The target was a 3-beta hydroxysteroid dehydrogenase from Rhodospirillales. Its site centred on a hydrophobic strand, flanked by helices and glycine-rich loops. All structures were computed, and so was every judgement of whether a change strengthened, weakened or preserved binding; nothing was measured.

Target sequence: MVAIQEHFGGLHVLVNGAGIELVRKIEDTSLADFRKVMAVNLDGVFLGIKYAIPAMRDTQQSMGGGSIINISSVAGIQGHMRQIAYAGSKGGVRLMTKAAAAEAAQYGYNVRINSVHPGTIETPMVQGMIAHRDEEGQKAALEKIRQMHPIGRLGQPIDIANAILFLASDASSFMTGSEVIVDGGMTATG

The first baseline, a 65-residue minibinder: MSLPKKIIEAVKIARKMGFKKPILVVIGNEDGFEFYFFDGDKKVKIKVDDYSKEEETFKEVLKKL

Predicted structure:
């Protein structure tokens, strides 16, 4: 198998990009489902950090310092019902980011490590929730969803891209262990 | 379409906006992990369908960067 590394000259940015959601009552959440969410959302981020740090150190002389960007969630900051496993995993990502950042700084690895906390990003699930309504019903449902975001709209990939670009670049050179909330104001007022 | 796919789209947008340094994106899903490496115009995807070997997979992919 041709490994990804054989085609590239090092690593500058890691985006630990996502995992799986689980929407379920606490009493209906099996330990097996809970562990699956952790294995994807939490262990995946840990392993990404663990192995990216040495790879970024090996790259530093040619490209400057490294940047690790961990995608957490507003669910890692604020509690919502039926999200006990998801929230646990994203809260873990939030604090692992700070621990990893502190250690990288202490040992002089020249790797900044920050988290991004998206709010509701427009997805097929949102569209599917309203697709069965008539035109007036769809308009009303979209307005409710938009009102959950003080800025007046759902997030889009560009909103996350701006945060990634900022955190990947020297514009954020004094930021490590930081949380960049990209939620249209949702957690600021709720 | 899930938030993981929106993260890949977001990274593509960031590159169009001028960020050219190599980026590795790791996406987890129900079946395993996907690794997307962007360097210049190159994009490489590696899919691993077995969570029982996740640490060795991360080690192998990242060791050779």
């Amino acid at each position: 198998m041709v490994a990804i590394q054989e085609h590239f000259g090092g690593l500058h940015v890691l985006v630990n990009g996502a995992g799986i959601e689980l929407v379920r009552k606490i009493e209906d959440t099996s330990l097996a489902d809970f562990r699956k969410v952790m294995a994807v959302n939490l262990d995946g981020v840990f392993l990404g950090i663990k192995y990216a740090i040495p790879a970024m150190r090996d790259t530093q002389q040619s490209m400057g310092g490294g940047s690790i960007i961990n995608i957490s969630s507003v669910a890692g900051i604020q509690g919502h019902m039926r999200q006990i496993a998801y929230a646990g995993s994203k809260g873990g990502v939030r604090l692992m980011t700070k621990a990893a950042a502190a250690e990288a700084a202490q040992y002089g690895y020249n790797v900044r490590i920050n988290s991004v906390h998206p709010g509701t990003i427009e997805t097929p699930m949102v569209q599917g929730m309203i697709a069965h309504r008539d035109e007036e019903g769809q308009k009303a449902a979209l307005e409710k969803i938009r009102q959950m975001h003080p800025i007046g709209r759902l997030g889009q990939p560009i909103d996350i891209a701006n945060a990634i670009l900022f955190l990947a670049s020297d514009a954020s050179s004094f930021m490590t262990g930081s949380e960049v909330i990209v939620d249209g104001g949702m957690t600021a007022t709720g | 379409m899930s938030l993981p796919k929106k993260i890949i789209e977001a990274v593509k947008i960031a590159r169009k906006m001028g960020f050219k340094k190599p980026i590795l994106v790791v996406i987890g899903n129900e079946d395993g992990f996907e690794f997307y490496f962007f360097d210049g115009d190159k994009k490489v995807k590696i899919k691993v369908d077995d969570y029982s070997k996740e640490e060795e997979t991360f080690k192998e992919v990242l060791k050779k960067l």

Basically, K to Q at position 21 left predicted binding where it was. In this binder loop, lysine had rested against target H12 and hydrogen-bonded to the backbone of M63. The shorter glutamine only grazed them, which suggested that those contacts were dispensable. The baseline kept K21.

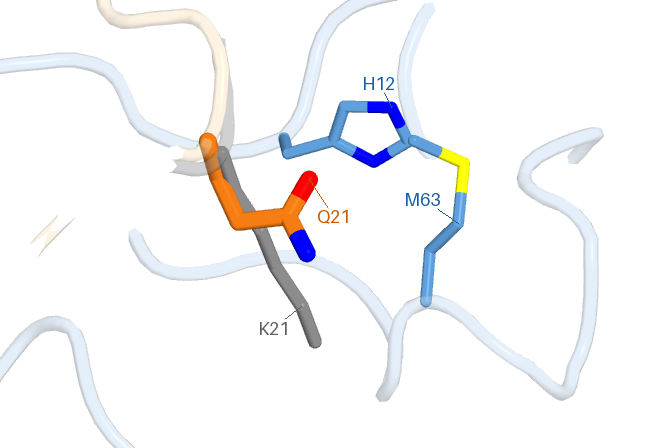
K to Q at position 21 beside target H12 and M63, with the old side chain gray, the new one orange and target residues blue. Throughout, dashed lines are the polar contacts of just the one model drawn; the text goes by what most predictions agree on, which may be fewer bonds.

Once F to E at position 58 was made, the binder was predicted to grip more loosely than the baseline. From the binder's second helix, phenylalanine had covered target G44, L47 and G48. Glutamate left that patch and merely brushed M1 and V2, while binder P22 lost its backbone bond to target V13. A charged group probably made a poor substitute for a ring on this nonpolar surface, and F58 was kept.

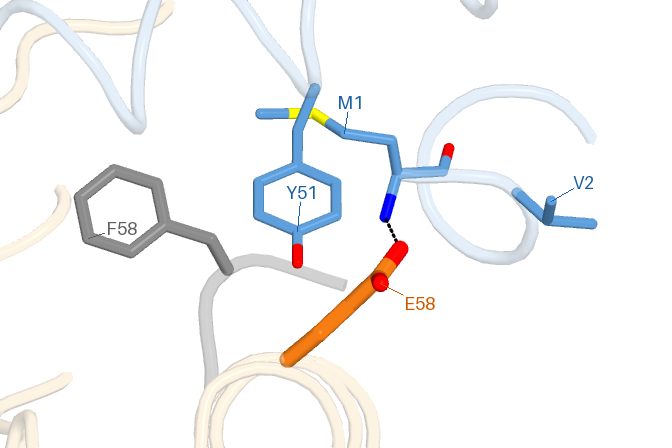
F to E at position 58, with the old binder laid onto the new pose, near target M1, V2 and Y51.

Next came E to A at position 30, which tended to leave predicted binding alone. This binder loop residue lost its contact with target I20 but still hydrogen-bonded to K36 through its own backbone, which needed no particular side chain. The baseline did not change.

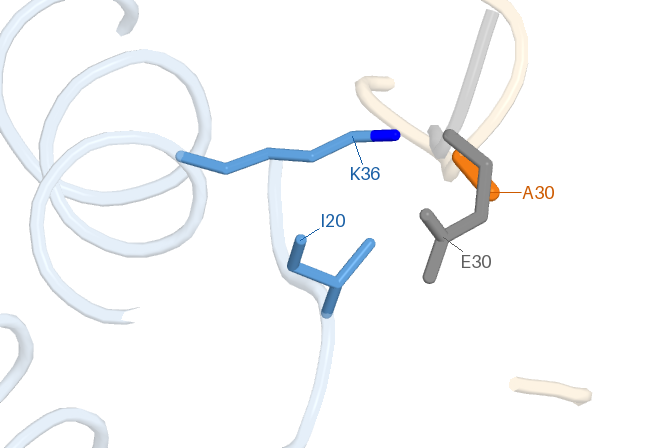
E to A at position 30, with target I20 and K36.

Changing E to N at position 54 moved predicted binding neither way. In the binder's second helix, glutamate had leaned on target L47 and sat near the like-charged D43. Asparagine removed that repulsion but hardly reached A39 or L47, so a gain and a loss may have cancelled. E54 stayed.

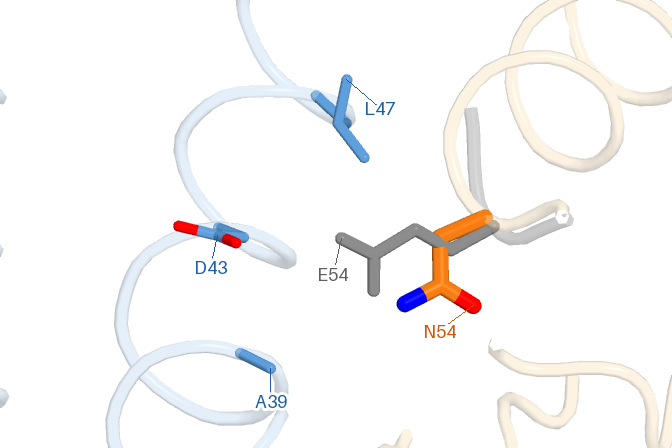
E to N at position 54, with target A39, D43 and L47.

With I to V at position 46, the modelled grip was about as tight as the baseline's. Isoleucine in this binder loop had lain against target I4, and valine, a carbon shorter, scarcely met it. That contact seemed to contribute little, and the mutation was not carried forward.

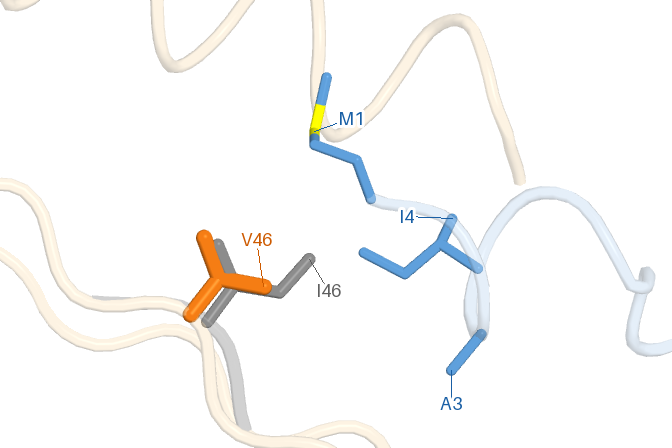
I to V at position 46, with target M1, A3 and I4.

The mutation V to I at position 44 made little difference to computed binding. Both branched side chains, extending from the binder's third strand, sat against target F8. The extra carbon found no new partner, and the baseline retained valine.

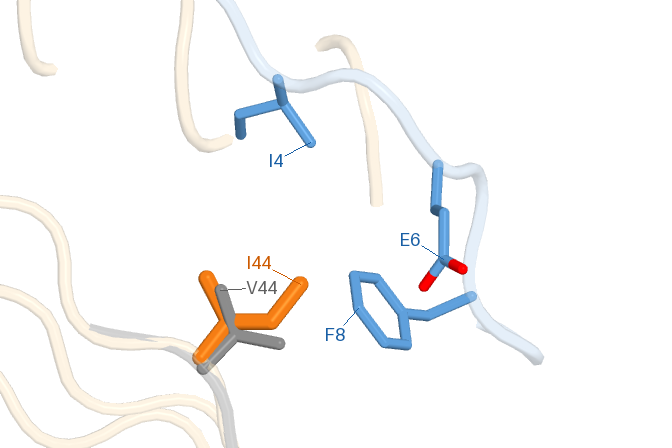
V to I at position 44, with target I4, E6 and F8.

Basically, F to Y at position 37 pushed predicted binding upward. The ring on the binder's second strand still lay against target F8, and the tyrosine now hydrogen-bonded to the backbone of G9 and G10. Glycine loops leave their backbone accessible, which likely suited the added hydroxyl. New backbone bonds also joined binder P22 to target H12 and binder L65 to target G10. This variant became the baseline.

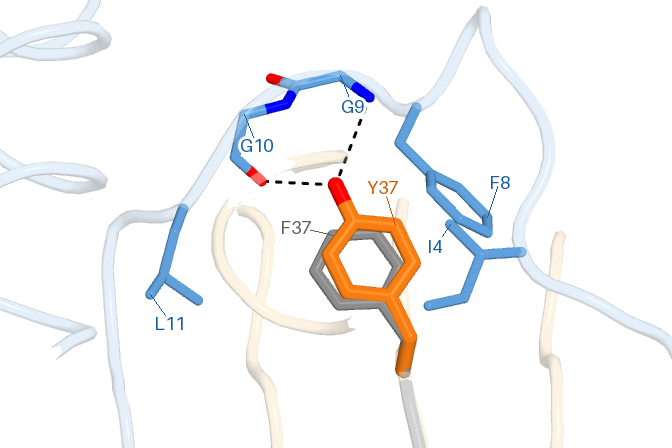
F to Y at position 37, with target I4, F8, G9, G10 and L11.

Once K to H at position 64 was made, the expected grip matched that of the new baseline. At the end of the binder's second helix, histidine touched target I4 just as lysine had. Either side chain apparently supplied enough surface, and K64 remained.

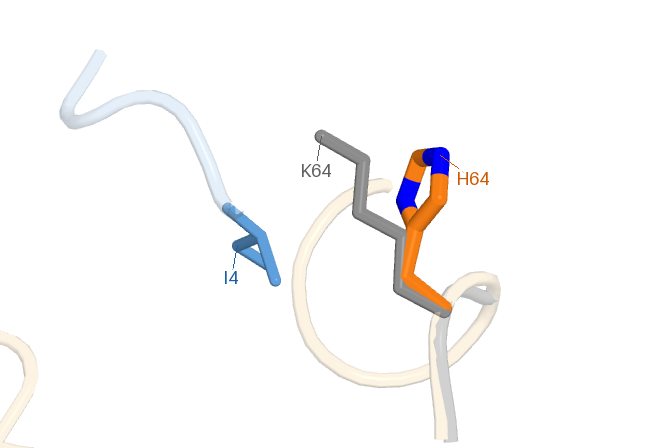
K to H at position 64, with target I4.

Then came K to L at position 45, which left predicted binding about the same. Lysine on the binder's third strand had only skimmed target V2, and leucine made no lasting contact with the target. The added hydrophobicity seemed to have nothing to act on, so the baseline stood.

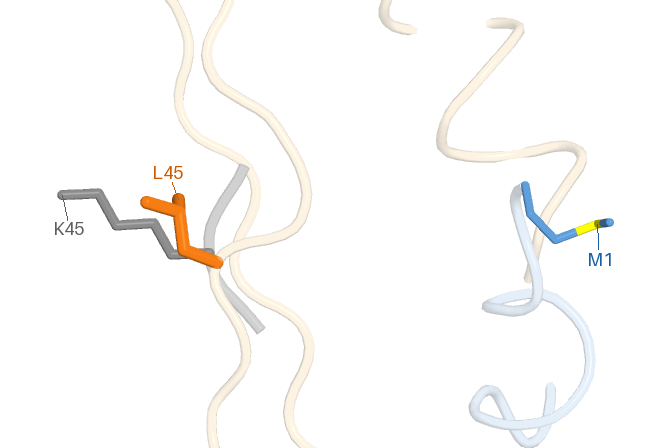
K to L at position 45, with target M1.

Changing V to E at position 26 sent predicted binding neither up nor down. This residue in the binder's first strand paired with target V15 and G17 through backbone hydrogen bonds, and glutamate preserved them. Elsewhere, binder F33 slipped off target V40 and G44, while binder K42 gained a bond to the backbone of target H7. The charge appeared to be tolerated, but V26 was kept.

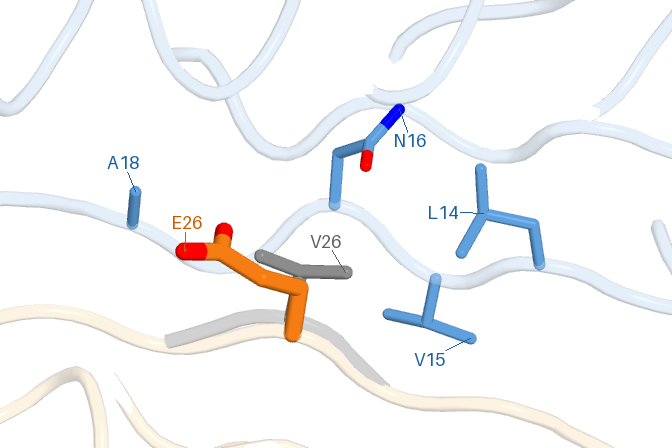
V to E at position 26, with target L14, V15, N16 and A18.

With V to Y at position 25, the binder was predicted to hold far more loosely than the baseline. Valine in the first strand had nestled against target V15. Tyrosine reached both V15 and G17, but binder I27 lost its own contact with G17. The large ring probably crowded the closely paired strands, and it was not retained.

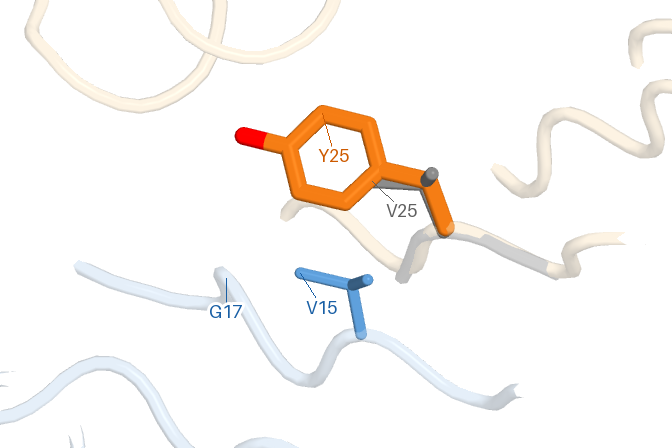
V to Y at position 25, with target V15 and G17.

The mutation G to T at position 28 weakened computed binding sharply. Glycine in the binder's first strand had lain lightly along target A18, G19, I20 and V40. Threonine pressed against V40, while binder F33 and Y51 both lost contact with that residue and binder E30 lost its backbone bond to target K36. The branched side chain seemed to displace useful neighbours, and glycine stayed.

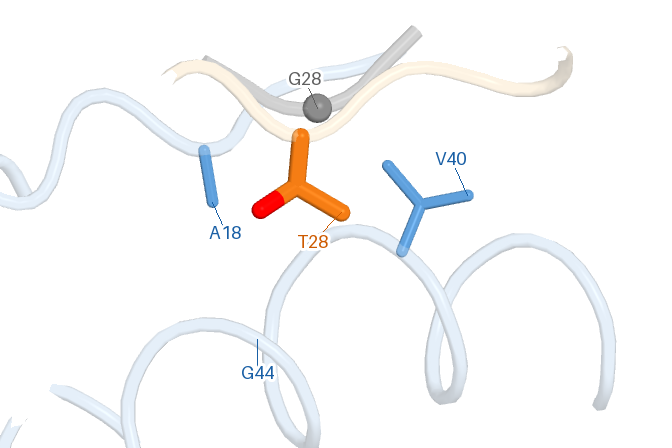
G to T at position 28, with target A18, V40 and G44.

Basically, E to W at position 54 took predicted binding nowhere. Tryptophan removed the repulsion with target D43 and settled on A39 and V40 instead of L47. Binder Y51 gave up target V40, touching A39 and hydrogen-bonding to D43. As with asparagine, relieving the charge brought no net benefit, perhaps because contacts were simply traded. The baseline was unchanged.

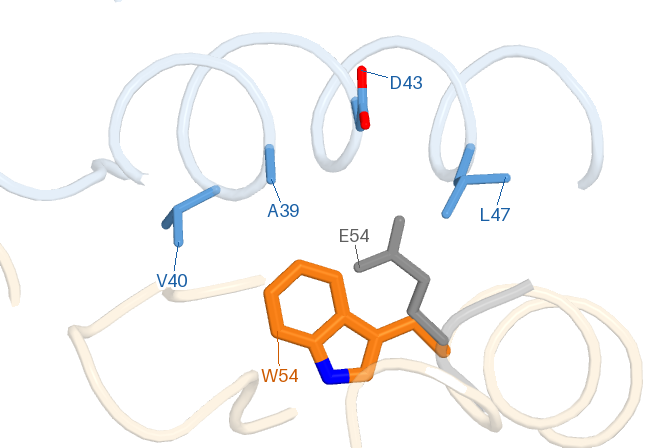
E to W at position 54, with target A39, V40, D43 and L47.

Once V to A at position 26 was made, the modelled grip was looser than the baseline's. The backbone bonds to target V15 and G17 survived, although binder P22 lost its bond to target H12. The contacts did not clearly explain why alanine cost more than glutamate had; the strand may have needed a side chain larger than a methyl group. Valine remained.

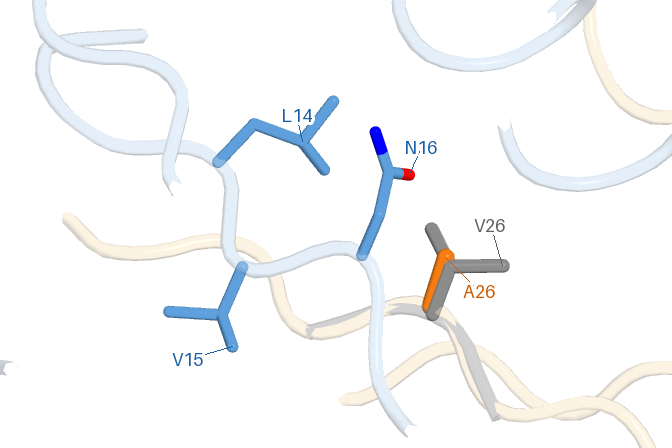
V to A at position 26, with target L14, V15 and N16.

Then came A to V at position 14, which improved predicted binding. From the binder's first helix, alanine had made only faint contact with target A161 and L165. Valine fitted against both and also reached I164, so its extra methyl groups likely filled a gap beside this hydrophobic target helix. The variant became the baseline.

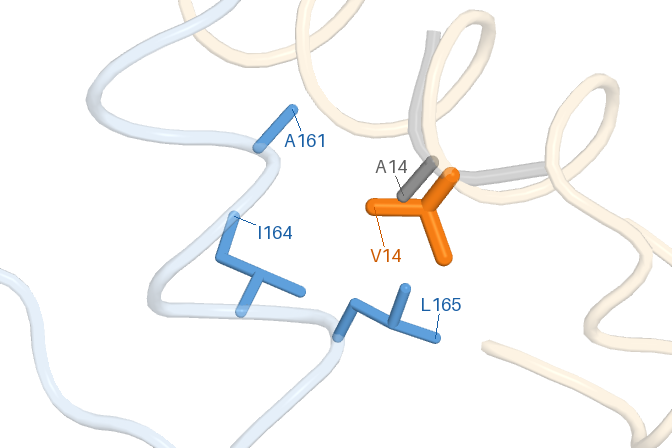
A to V at position 14, with target A161, I164 and L165.

The best design overall carried F to Y at position 37 and A to V at position 14. It was predicted to bind better than the starting design, with a confidently modelled interface.

Final sequence: MSLPKKIIEAVKIVRKMGFKKPILVVIGNEDGFEFYYFDGDKKVKIKVDDYSKEEETFKEVLKKL

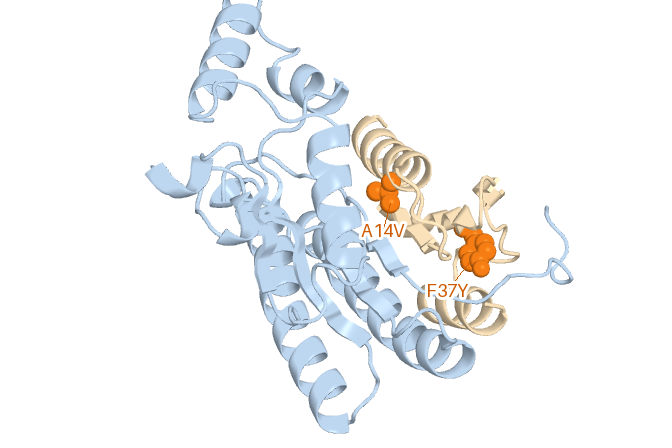
The whole final complex, with the target pale blue, the binder pale orange and the side chains that differ from the start as orange spheres.

Overall, the predictions favored a binder that paired with the target's strand and covered the nonpolar surfaces on either side. Binder P22, L24 and V26 supplied the backbone pairing along target H12 to G17. Along that binder strand, the preferred choices were a compact hydrophobic residue at 25, something larger than alanine at 26, and glycine at 28.

Around the strand, the predictions favored valine over alanine at binder position 14, joining I13, M17 and F19 against the target helix around A161 and L165. They also favored phenylalanine at 58 over target G44, L47 and G48, and tyrosine at 37, with its ring on target F8 and its hydroxyl available to the glycine loop. Binder positions 21, 30, 44, 45, 46, 54 and 64 accepted the substitutions tried without predicted gain. The changes to avoid were added bulk at 25 or 28, trimming 26 to alanine, and an acidic side chain in place of the ring at 58.